An antibody binding this site has to satisfy two kinds of chemistry at once. The surface offers aromatic and aliphatic side chains, which favor being covered by nonpolar partners, but among them sit glutamates and arginines, which are costly to strip of water unless they receive a polar partner in return. The target was an HTH LytTR-type domain-containing protein from Capnocytophaga, possibly just one domain of it, and the binder was an antibody Fv. Nothing here was measured, since the structures and outcomes all came from computational prediction.

Target sequence: MYVEAILNPNYVLMTQEGTYLVEYLIGEVVFTTSISRAMIFTDLHVAHRFKTLLYERFRIKVSVNTYIY

Starting Fv: VH: QVQLQQPGAELVKPGASVKLSCKASGYDITYSIMNWVKQRPGQGLEWIGNIIIFSELTHYNEKFKNKATLTVDTSSSTAYMQLSSLTSDDSAVYYCANEEDGTVYWGQGTLVTVSA VL: DIVMTQAAPSVPVTPGESVSISCRSSKSLLIEGDIYGLYWFLQRPGQSPQLLIYRASNRQSGVPDRFSGSGSGTAFTLRISRVEAEDVGVYYCLQSLNMRGTFGAGTKLELK

Structure prediction before any mutation:
């Protein structure tokens, strides 16, 4: 009922070019310039594992950024 | 020869839990997505959820988020779905389906029968 | 949540005819650019489902070219030219946005 969301921040994955991970399709990733459409991670550990996936599979470097909307 | 092996049947009692397995063979599932799908007898397909194997990131159909728990054991190439607090409404065939490189491979399904 | 509608629960067909199966979504299935999260599956009697079309219009390897997918936005069509007996079964559309799926209720293709 109250402000649990402020205590549990969300995360997004952002490229150096200022685009955000939207979707992981089979063997393909989709990025957008619109942060409001970004894939949301609620667990920081999972976000970092996905960051590792993007580099290991696609050689794409991202940062894990806090997102409060 | 990509194969997803599922047990053929599980007979379980109401109120119990069951853990269904889906063992992949014939390719490396590391970067794939494992989906789980329910089909009651004579009815259509319902998507339950998925897990992205490498990251273990999960997504659930809201209808099943308090029913199903998806996990993976990457060392054995086996994905799992645990169904909790079973009722007769959970009696169905449960498929695993693996998404890889523009392709989807399906298991043969596990028939879960919930019976007193 | 996205609602997927296959308005026809069954379609009777004579072998050799061409048919179309429709699928509509309650919101656009555009992911980005020209990528749509729309898939078509066939489930033949007694079998597991199989993928026919991915991302609205791409035929899965091994699927005959008499199957084609089209559409955009909220309206999608699976076309089957020169239907064969092996095409009997239930056809499902699936949306896959935000890594979450929703199947349509299915359209059963039946021989007359």
């Amino acid at each position: 009922m109250y402000v649990e969301a402020i205590l549990n921040p969300n995360y997004v994955l952002m490229t150096q070019e200022g685009t955000y991970l939207v979707e992981y399709l089979i063997g393909e990733v989709v990025f957008t310039t619109s942060i409001s459409r970004a894939m949301i991670f609620t667990d920081l550990h999972v976000a970092h594992r996905f960051k590792t996936l993007l580099y290991e599979r696609f050689r794409i470097k991202v940062s894990v950024n806090t997102y409060i909307y | 020869q990509v194969q997803l092996q599922q047990p053929g049947a599980e007979l379980v009692k109401p109120g119990a839990s069951v853990k269904l397995s889906c063992k992949a063979s014939g390719y490396d599932i590391t970067y794939s997505i494992m989906n789980w799908v329910k089909q009651r007898p004579g009815q259509g397909l319902e998507w339950i959820g998925n897990i992205i194997i490498f990251s273990e990131l999960t997504h659930y159909n809201e209808k099943f988020k308090n029913k199903a728990t998806l996990t993976v054991d990457t060392s054995s190439s086996t994905a799992y779905m645990q169904l909790s607090s079973l009722t007769s409404d959970d009696s169905a065939v449960y498929y695993c389906a693996n998404e890889e490189d523009g392709t989807v491979y399906w298991g043969q399904g596990t028939l879960v029968t919930v019976s007193a | 949540d996205i609602v997927m509608t296959q308005a026809a629960p069954s379609v009777p067909v004579t072998p050799g005819e061409s048919v179309s199966i429709s699928c509509r979504s309650s919101k656009s299935l555009l992911i980005e650019g020209d990528i749509y999260g729309l898939y078509w599956f066939l489930q033949r009697p007694g079998q597991s489902p199989q993928l026919l079309i991915y991302r609205a219009s791409n035929r899965q390897s091994g699927v005959p070219d008499r199957f084609s997918g089209s559409g955009s936005g909220t309206a999608f069509t699976l076309r089957i030219s020169r239907v064969e007996a092996e095409d009997v079964g239930v056809y499902y559309c699936l949306q896959s946005l935000n890594m979450r799926g929703t199947f349509g209720a299915g359209t059963k293709l039946e021989l007359k």

Numbering runs sequentially along each chain and follows no antibody scheme. Binder residues are marked HC (heavy chain) or LC (light chain), and unmarked residues belong to the target.

In the starting model, CDR-H2 lay against a helical face bearing V46, R49, F50 and L53, while CDR-H1 reached Y24 and R57. CDR-H3 met the loop residue I26, and the light chain covered the strand residues E23, L25, E28 and V30. Salt bridges joined HC E56 to R49, HC E100 to R57, LC E32 to R37 and LC R55 to E28. This design was the initial running best, and each variant was built on the running best of the moment and compared with it.

With HC S55R, in CDR-H2, predicted affinity fell. The serine had rested against R49 and F50, whereas the arginine could not be placed reliably. A long cationic side chain may have been a poor neighbor for both R49 and the phenyl ring.

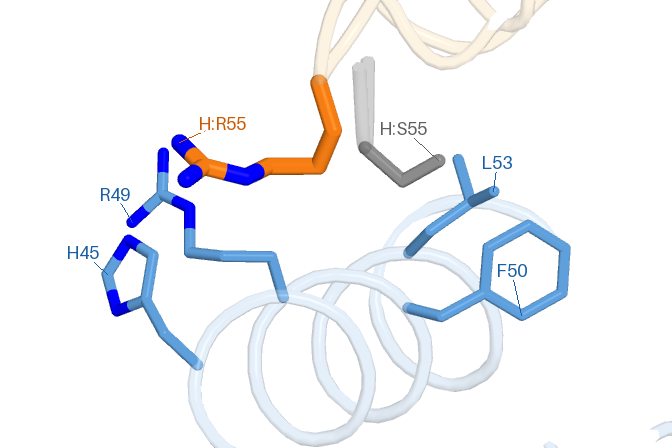
HC S55R near H45, R49, F50 and L53, with the old side chain in gray, the new one in orange and target residues in blue. Only one of the repeated predictions is pictured each time, with dashes for its possible hydrogen bonds; the text follows the consensus of the predictions, so the two can differ.

HC L57W, further along the same loop, was predicted to be neutral. Leucine had touched F41, V46 and F50, and the larger indole added M39. However, the HC E56 salt bridge to R49 disappeared, as did contacts of HC S55 with F50 and LC M99 with E23. Gains and losses may have cancelled, and the leucine stayed.

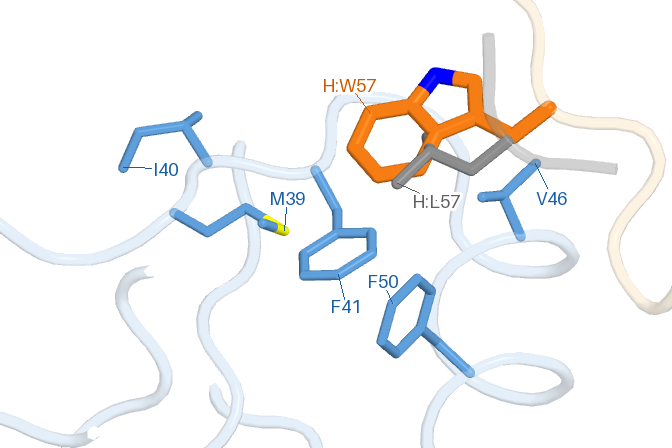
HC L57W with target residues M39, I40, F41, V46 and F50.

The CDR-H3 variant HC E99L was predicted to bind more weakly. The glutamate had lain against I26, so leucine might seem a natural partner, yet the model gave it no dependable position. The carboxylate may have had a polar role that a hydrocarbon could not fill.

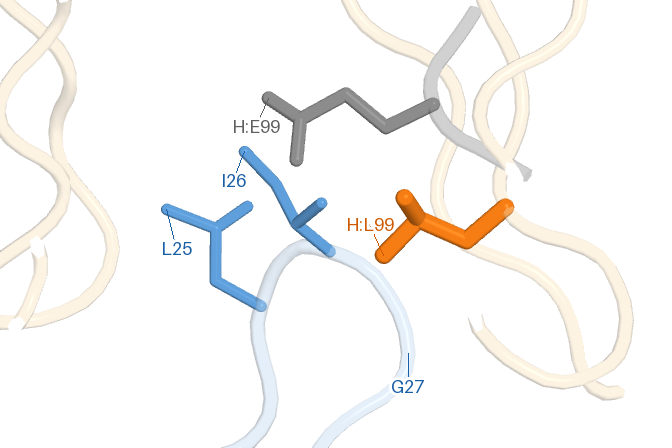
HC E99L beside L25, I26 and G27.

Combining HC I52T with HC D101W left predicted binding unchanged. In CDR-H2, the smaller threonine kept F50 but let go of Y24. In CDR-H3, aspartate had only grazed I26, while tryptophan reached G27 and F58. HC V104 gained contact with I26 and LC I35 with E28, but the HC E56 salt bridge and the LC M99 contact with E23 were lost. The interface was rearranged without net benefit, and neither substitution was kept.

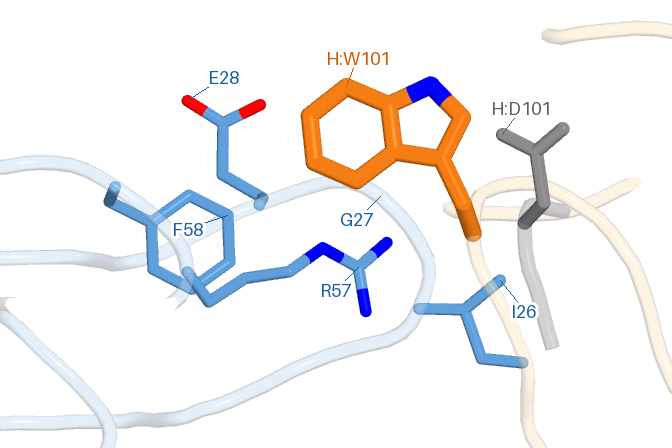
HC D101W with I26, G27, E28, R57 and F58.

HC I52T paired with LC I31V was also predicted to be neutral. The threonine again lost Y24. In CDR-L1, valine, one carbon shorter than isoleucine, gave up L25 but retained E23, V30 and a backbone hydrogen bond to R37. HC V104 again gained I26, and the same HC E56 and LC M99 contacts vanished. The interface seemed to tolerate this trimming, but the running best remained the starting design.

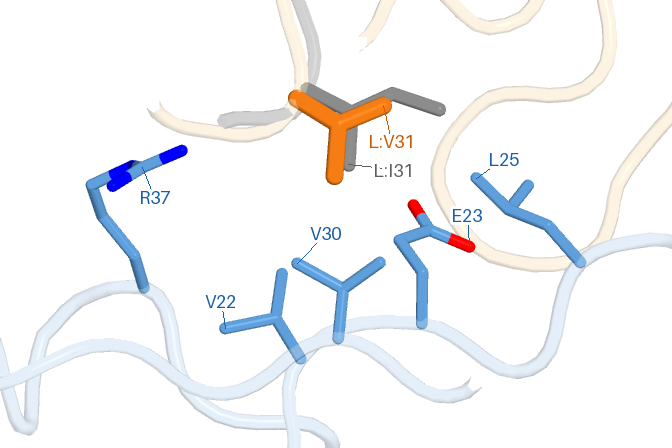
LC I31V among V22, E23, L25, V30 and R37.

HC S55Q was predicted to be deleterious. Like arginine, glutamine found no well-defined place where serine had met R49 and F50. Because glutamine is uncharged, repulsion from R49 could not explain both results, and a poor fit for long polar side chains was the likelier common cause.

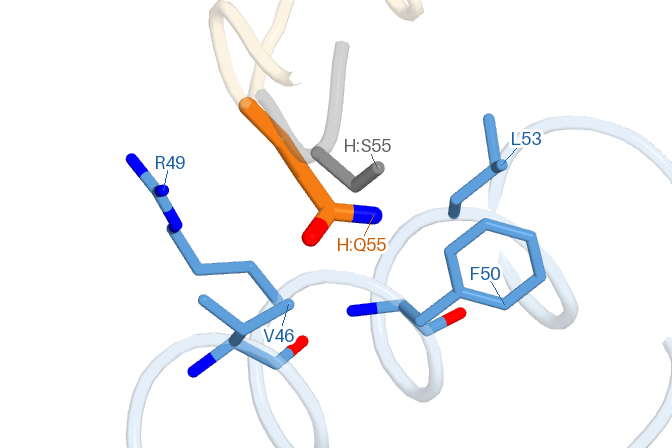
HC S55Q near V46, R49, F50 and L53.

Predicted affinity rose with HC F54Y in CDR-H2. Phenylalanine had contacted T52 and L53 and made a backbone hydrogen bond to R49. Tyrosine kept T52 and L53 and lay against R49, although that hydrogen bond was not seen in this model. Further away, LC I31 lost L25, but HC E99 and the backbone of HC G102 formed hydrogen bonds to the I26 backbone, and LC Y54 met I26. A hydroxylated ring plausibly suits the boundary between nonpolar and charged surface, though the contacts did not explain how it caused the distant changes. This variant became the running best.

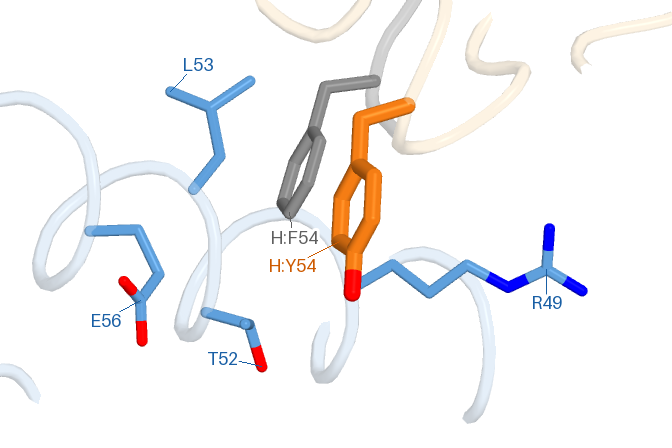
HC F54Y with R49, T52, L53 and E56.

For HC G102V with LC N98R, predicted affinity held steady. Valine replaced the glycine's backbone hydrogen bond to I26 with a packing contact, while the HC D101 backbone bonded to G27 and LC Y54 lost I26. In CDR-L3, arginine kept the asparagine's backbone hydrogen bond to E23 but formed no salt bridge. Placing opposite charges near each other does not ensure that they pair. Neither substitution was retained.

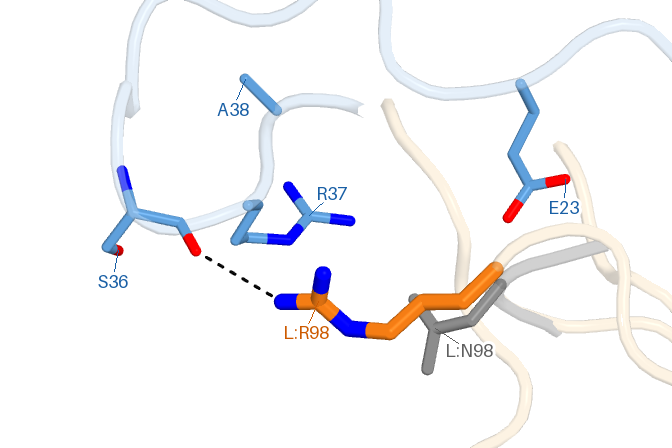
LC N98R near E23, S36, R37 and A38.

HC V104A, in CDR-H3, was predicted to bind much more weakly. The valine had only brushed I26, and the alanine's placement was uncertain. So light a contact did not account for so large an effect. One possibility is that the branched side chain supported the shape of the loop.

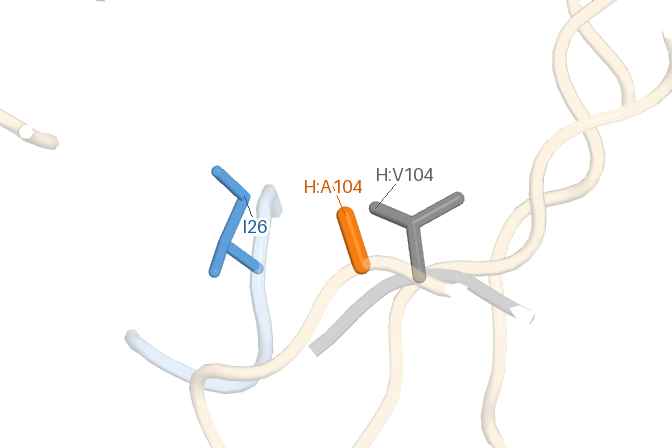
HC V104A beside I26.

Predicted binding was greatly improved by HC S55V together with HC T103R. Valine extended the serine's contacts with R49 and F50 to include V46 and L53. The CDR-H3 threonine had scarcely reached I26, and its arginine replacement made no lasting contact with the target. Meanwhile HC L57 lost F41 and F50, and LC Y54 lost I26. A compact nonpolar group may have suited the helical face where long polar ones had not, but neither substitution was tested alone, so the credit belonged to the pair. Both entered the running best.

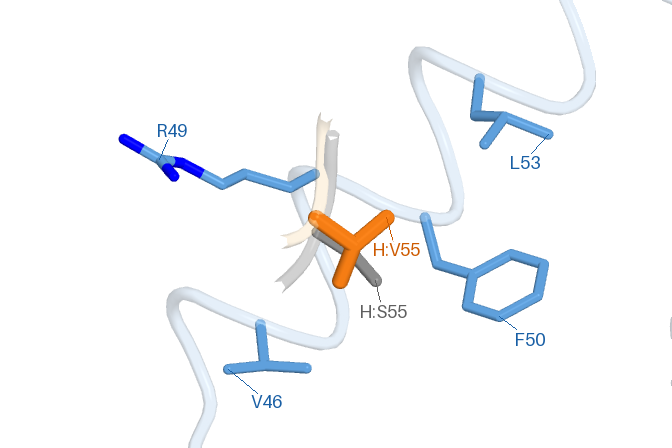
HC S55V with V46, R49, F50 and L53.

HC Y31E, in CDR-H1, reduced predicted binding. Tyrosine had spread across L53, E56 and R57, with backbone hydrogen bonds to Y24 and R57. Glutamate kept only the L53 contact and the bond to R57, with no salt bridge, although LC I31 regained L25. Exchanging a broad ring for an acid close to the target's E56 probably both uncovered surface and introduced repulsion.

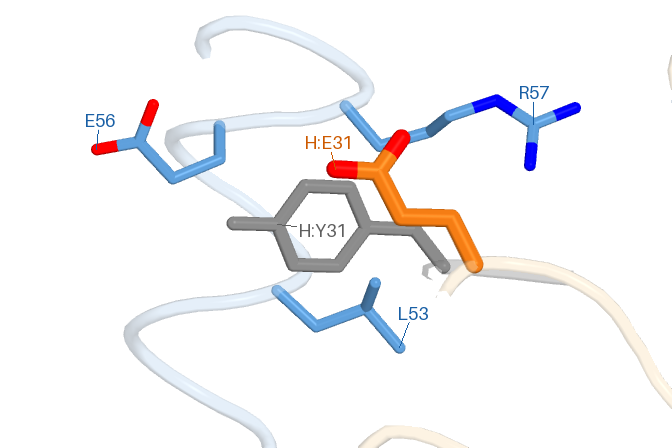
HC Y31E near L53, E56 and R57.

HC L57V made no appreciable difference to predicted affinity. By now the leucine touched only V46, and valine did the same. The HC Y31 backbone bond to Y24 and the HC I52 contact with Y24 were lost at no evident cost. The running best kept its leucine.

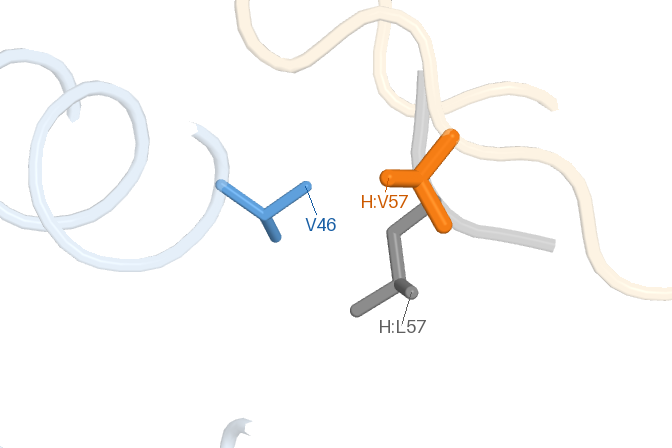
HC L57V beside V46.

The variant carrying HC L57W and LC R55M was predicted to bind more tightly. Tryptophan expanded the lone V46 contact to M39, F41, V46 and F50. In CDR-L2, methionine gave up the arginine's salt bridge to E28 but stayed against that residue and also reached L25. LC I31 gained L25, LC Y54 regained I26, and the HC D101 backbone bonded to I26. Wider nonpolar coverage may have outweighed the lost ion pair. Tryptophan alone had been neutral in a different background, so the gain could not be assigned to either substitution. Both were carried forward.

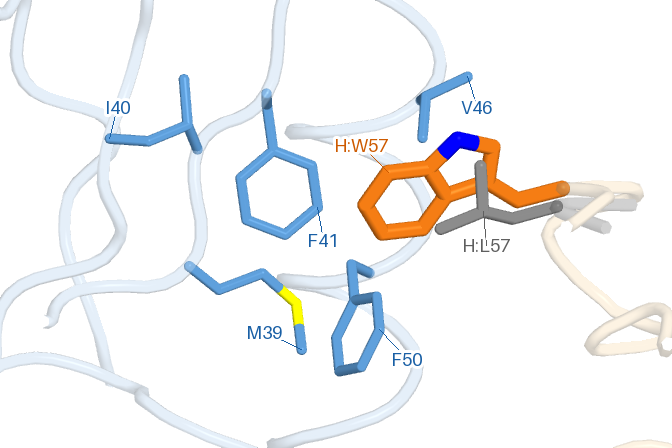
HC L57W with M39, I40, F41, V46 and F50.

HC G102R was predicted to be beneficial. Arginine preserved the glycine's backbone hydrogen bond to I26, and its side chain lay along E28 and formed a salt bridge with it, while HC D101 lost its backbone bond to I26. E28 had just lost its partner, LC R55, and CDR-H3 now supplied another. That pairing, which the valine tried here earlier could not offer, probably explained the gain. The variant became the running best.

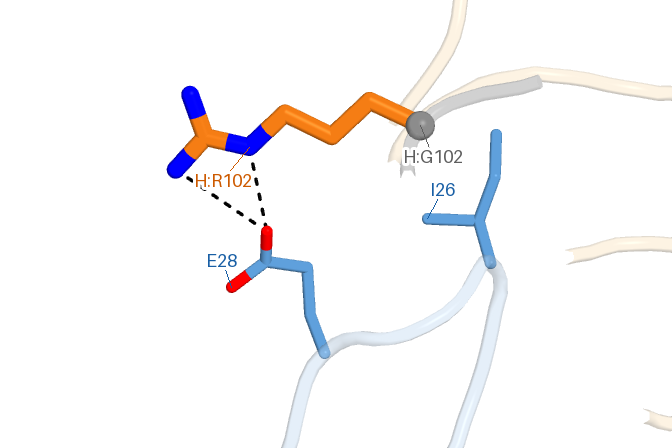
HC G102R with I26 and E28.

Predicted binding was unchanged by the CDR-H1 pair HC Y31W and HC I33L. Tryptophan reproduced the tyrosine's contacts with L53, E56 and R57 and its backbone bond to Y24, consistent with a preference for a broad aromatic group here. Leucine only skimmed Y24, which isoleucine had held more closely. LC M99 gained a backbone bond to E23, and HC Y54 lost L53. The pair was not kept.

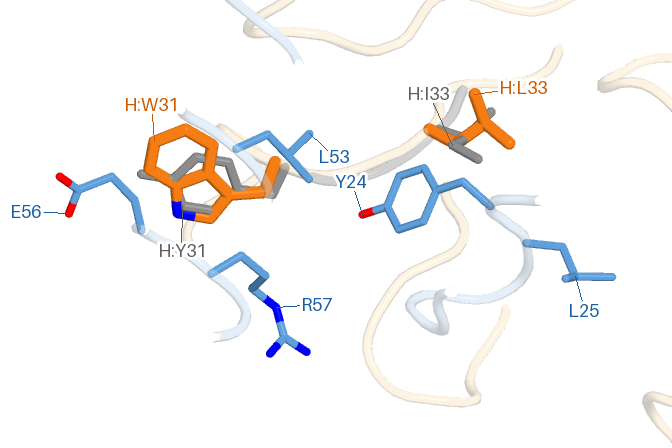
HC Y31W and HC I33L with Y24, L25, L53, E56 and R57.

With LC Y54A, predicted affinity fell. This framework tyrosine had rested on I26, which alanine could hardly reach. The loss of nonpolar contact was the likely cause, a reminder that residues outside the CDRs can contribute to an interface. The tyrosine stayed.

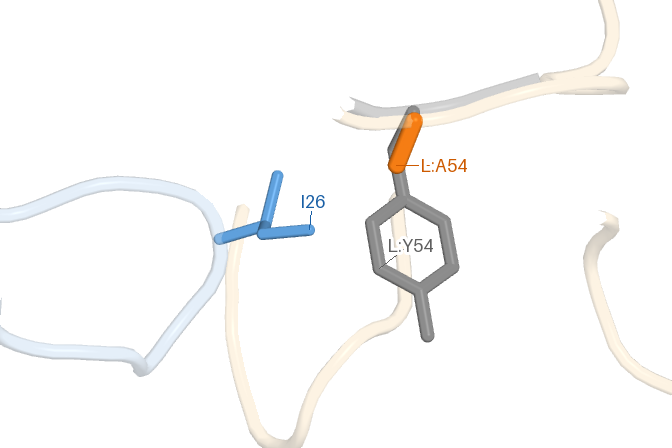
LC Y54A beside I26.

The best design overall carried HC F54Y, S55V, L57W, G102R and T103R, together with LC R55M. It was predicted to bind much more tightly than the starting Fv, and its interface was modelled with confidence.

Final Fv: VH: QVQLQQPGAELVKPGASVKLSCKASGYDITYSIMNWVKQRPGQGLEWIGNIIIYVEWTHYNEKFKNKATLTVDTSSSTAYMQLSSLTSDDSAVYYCANEEDRRVYWGQGTLVTVSA VL: DIVMTQAAPSVPVTPGESVSISCRSSKSLLIEGDIYGLYWFLQRPGQSPQLLIYMASNRQSGVPDRFSGSGSGTAFTLRISRVEAEDVGVYYCLQSLNMRGTFGAGTKLELK

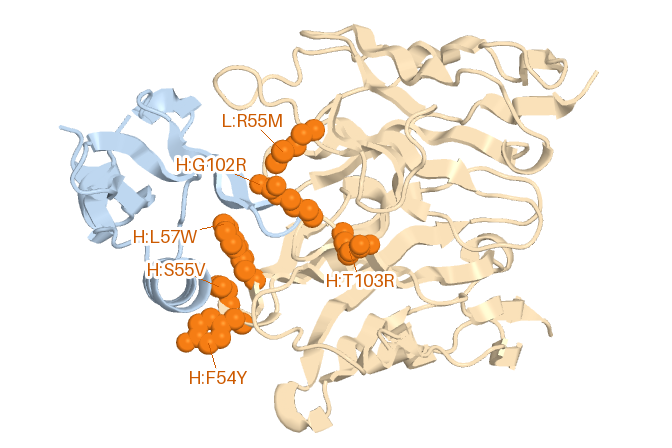
The whole final complex, with the target in pale blue, the binder in pale orange and side chains that differ from the start as orange spheres.

Taken together, the predictions favored aromatic and compact nonpolar side chains against the helical face: a broad ring at HC 31 over L53, E56 and R57, tyrosine at HC 54, and valine at HC 55, the last judged only alongside HC T103R. HC 57 tolerated several nonpolar sizes, with tryptophan reaching furthest, to M39. Around L25 and I26, they favored keeping LC Y54, HC V104 and HC E99, whose carboxylate bonded to the target backbone, and they accommodated methionine at LC 55. Added charge was most clearly favored where it found a partner, as HC R102 did with E28, joining the retained salt bridges from HC E100 to R57 and LC E32 to R37. The changes to avoid, by these predictions, were long polar side chains at HC 55, an acid at HC 31, leucine at HC 99, and truncation of HC V104 or LC Y54 to alanine.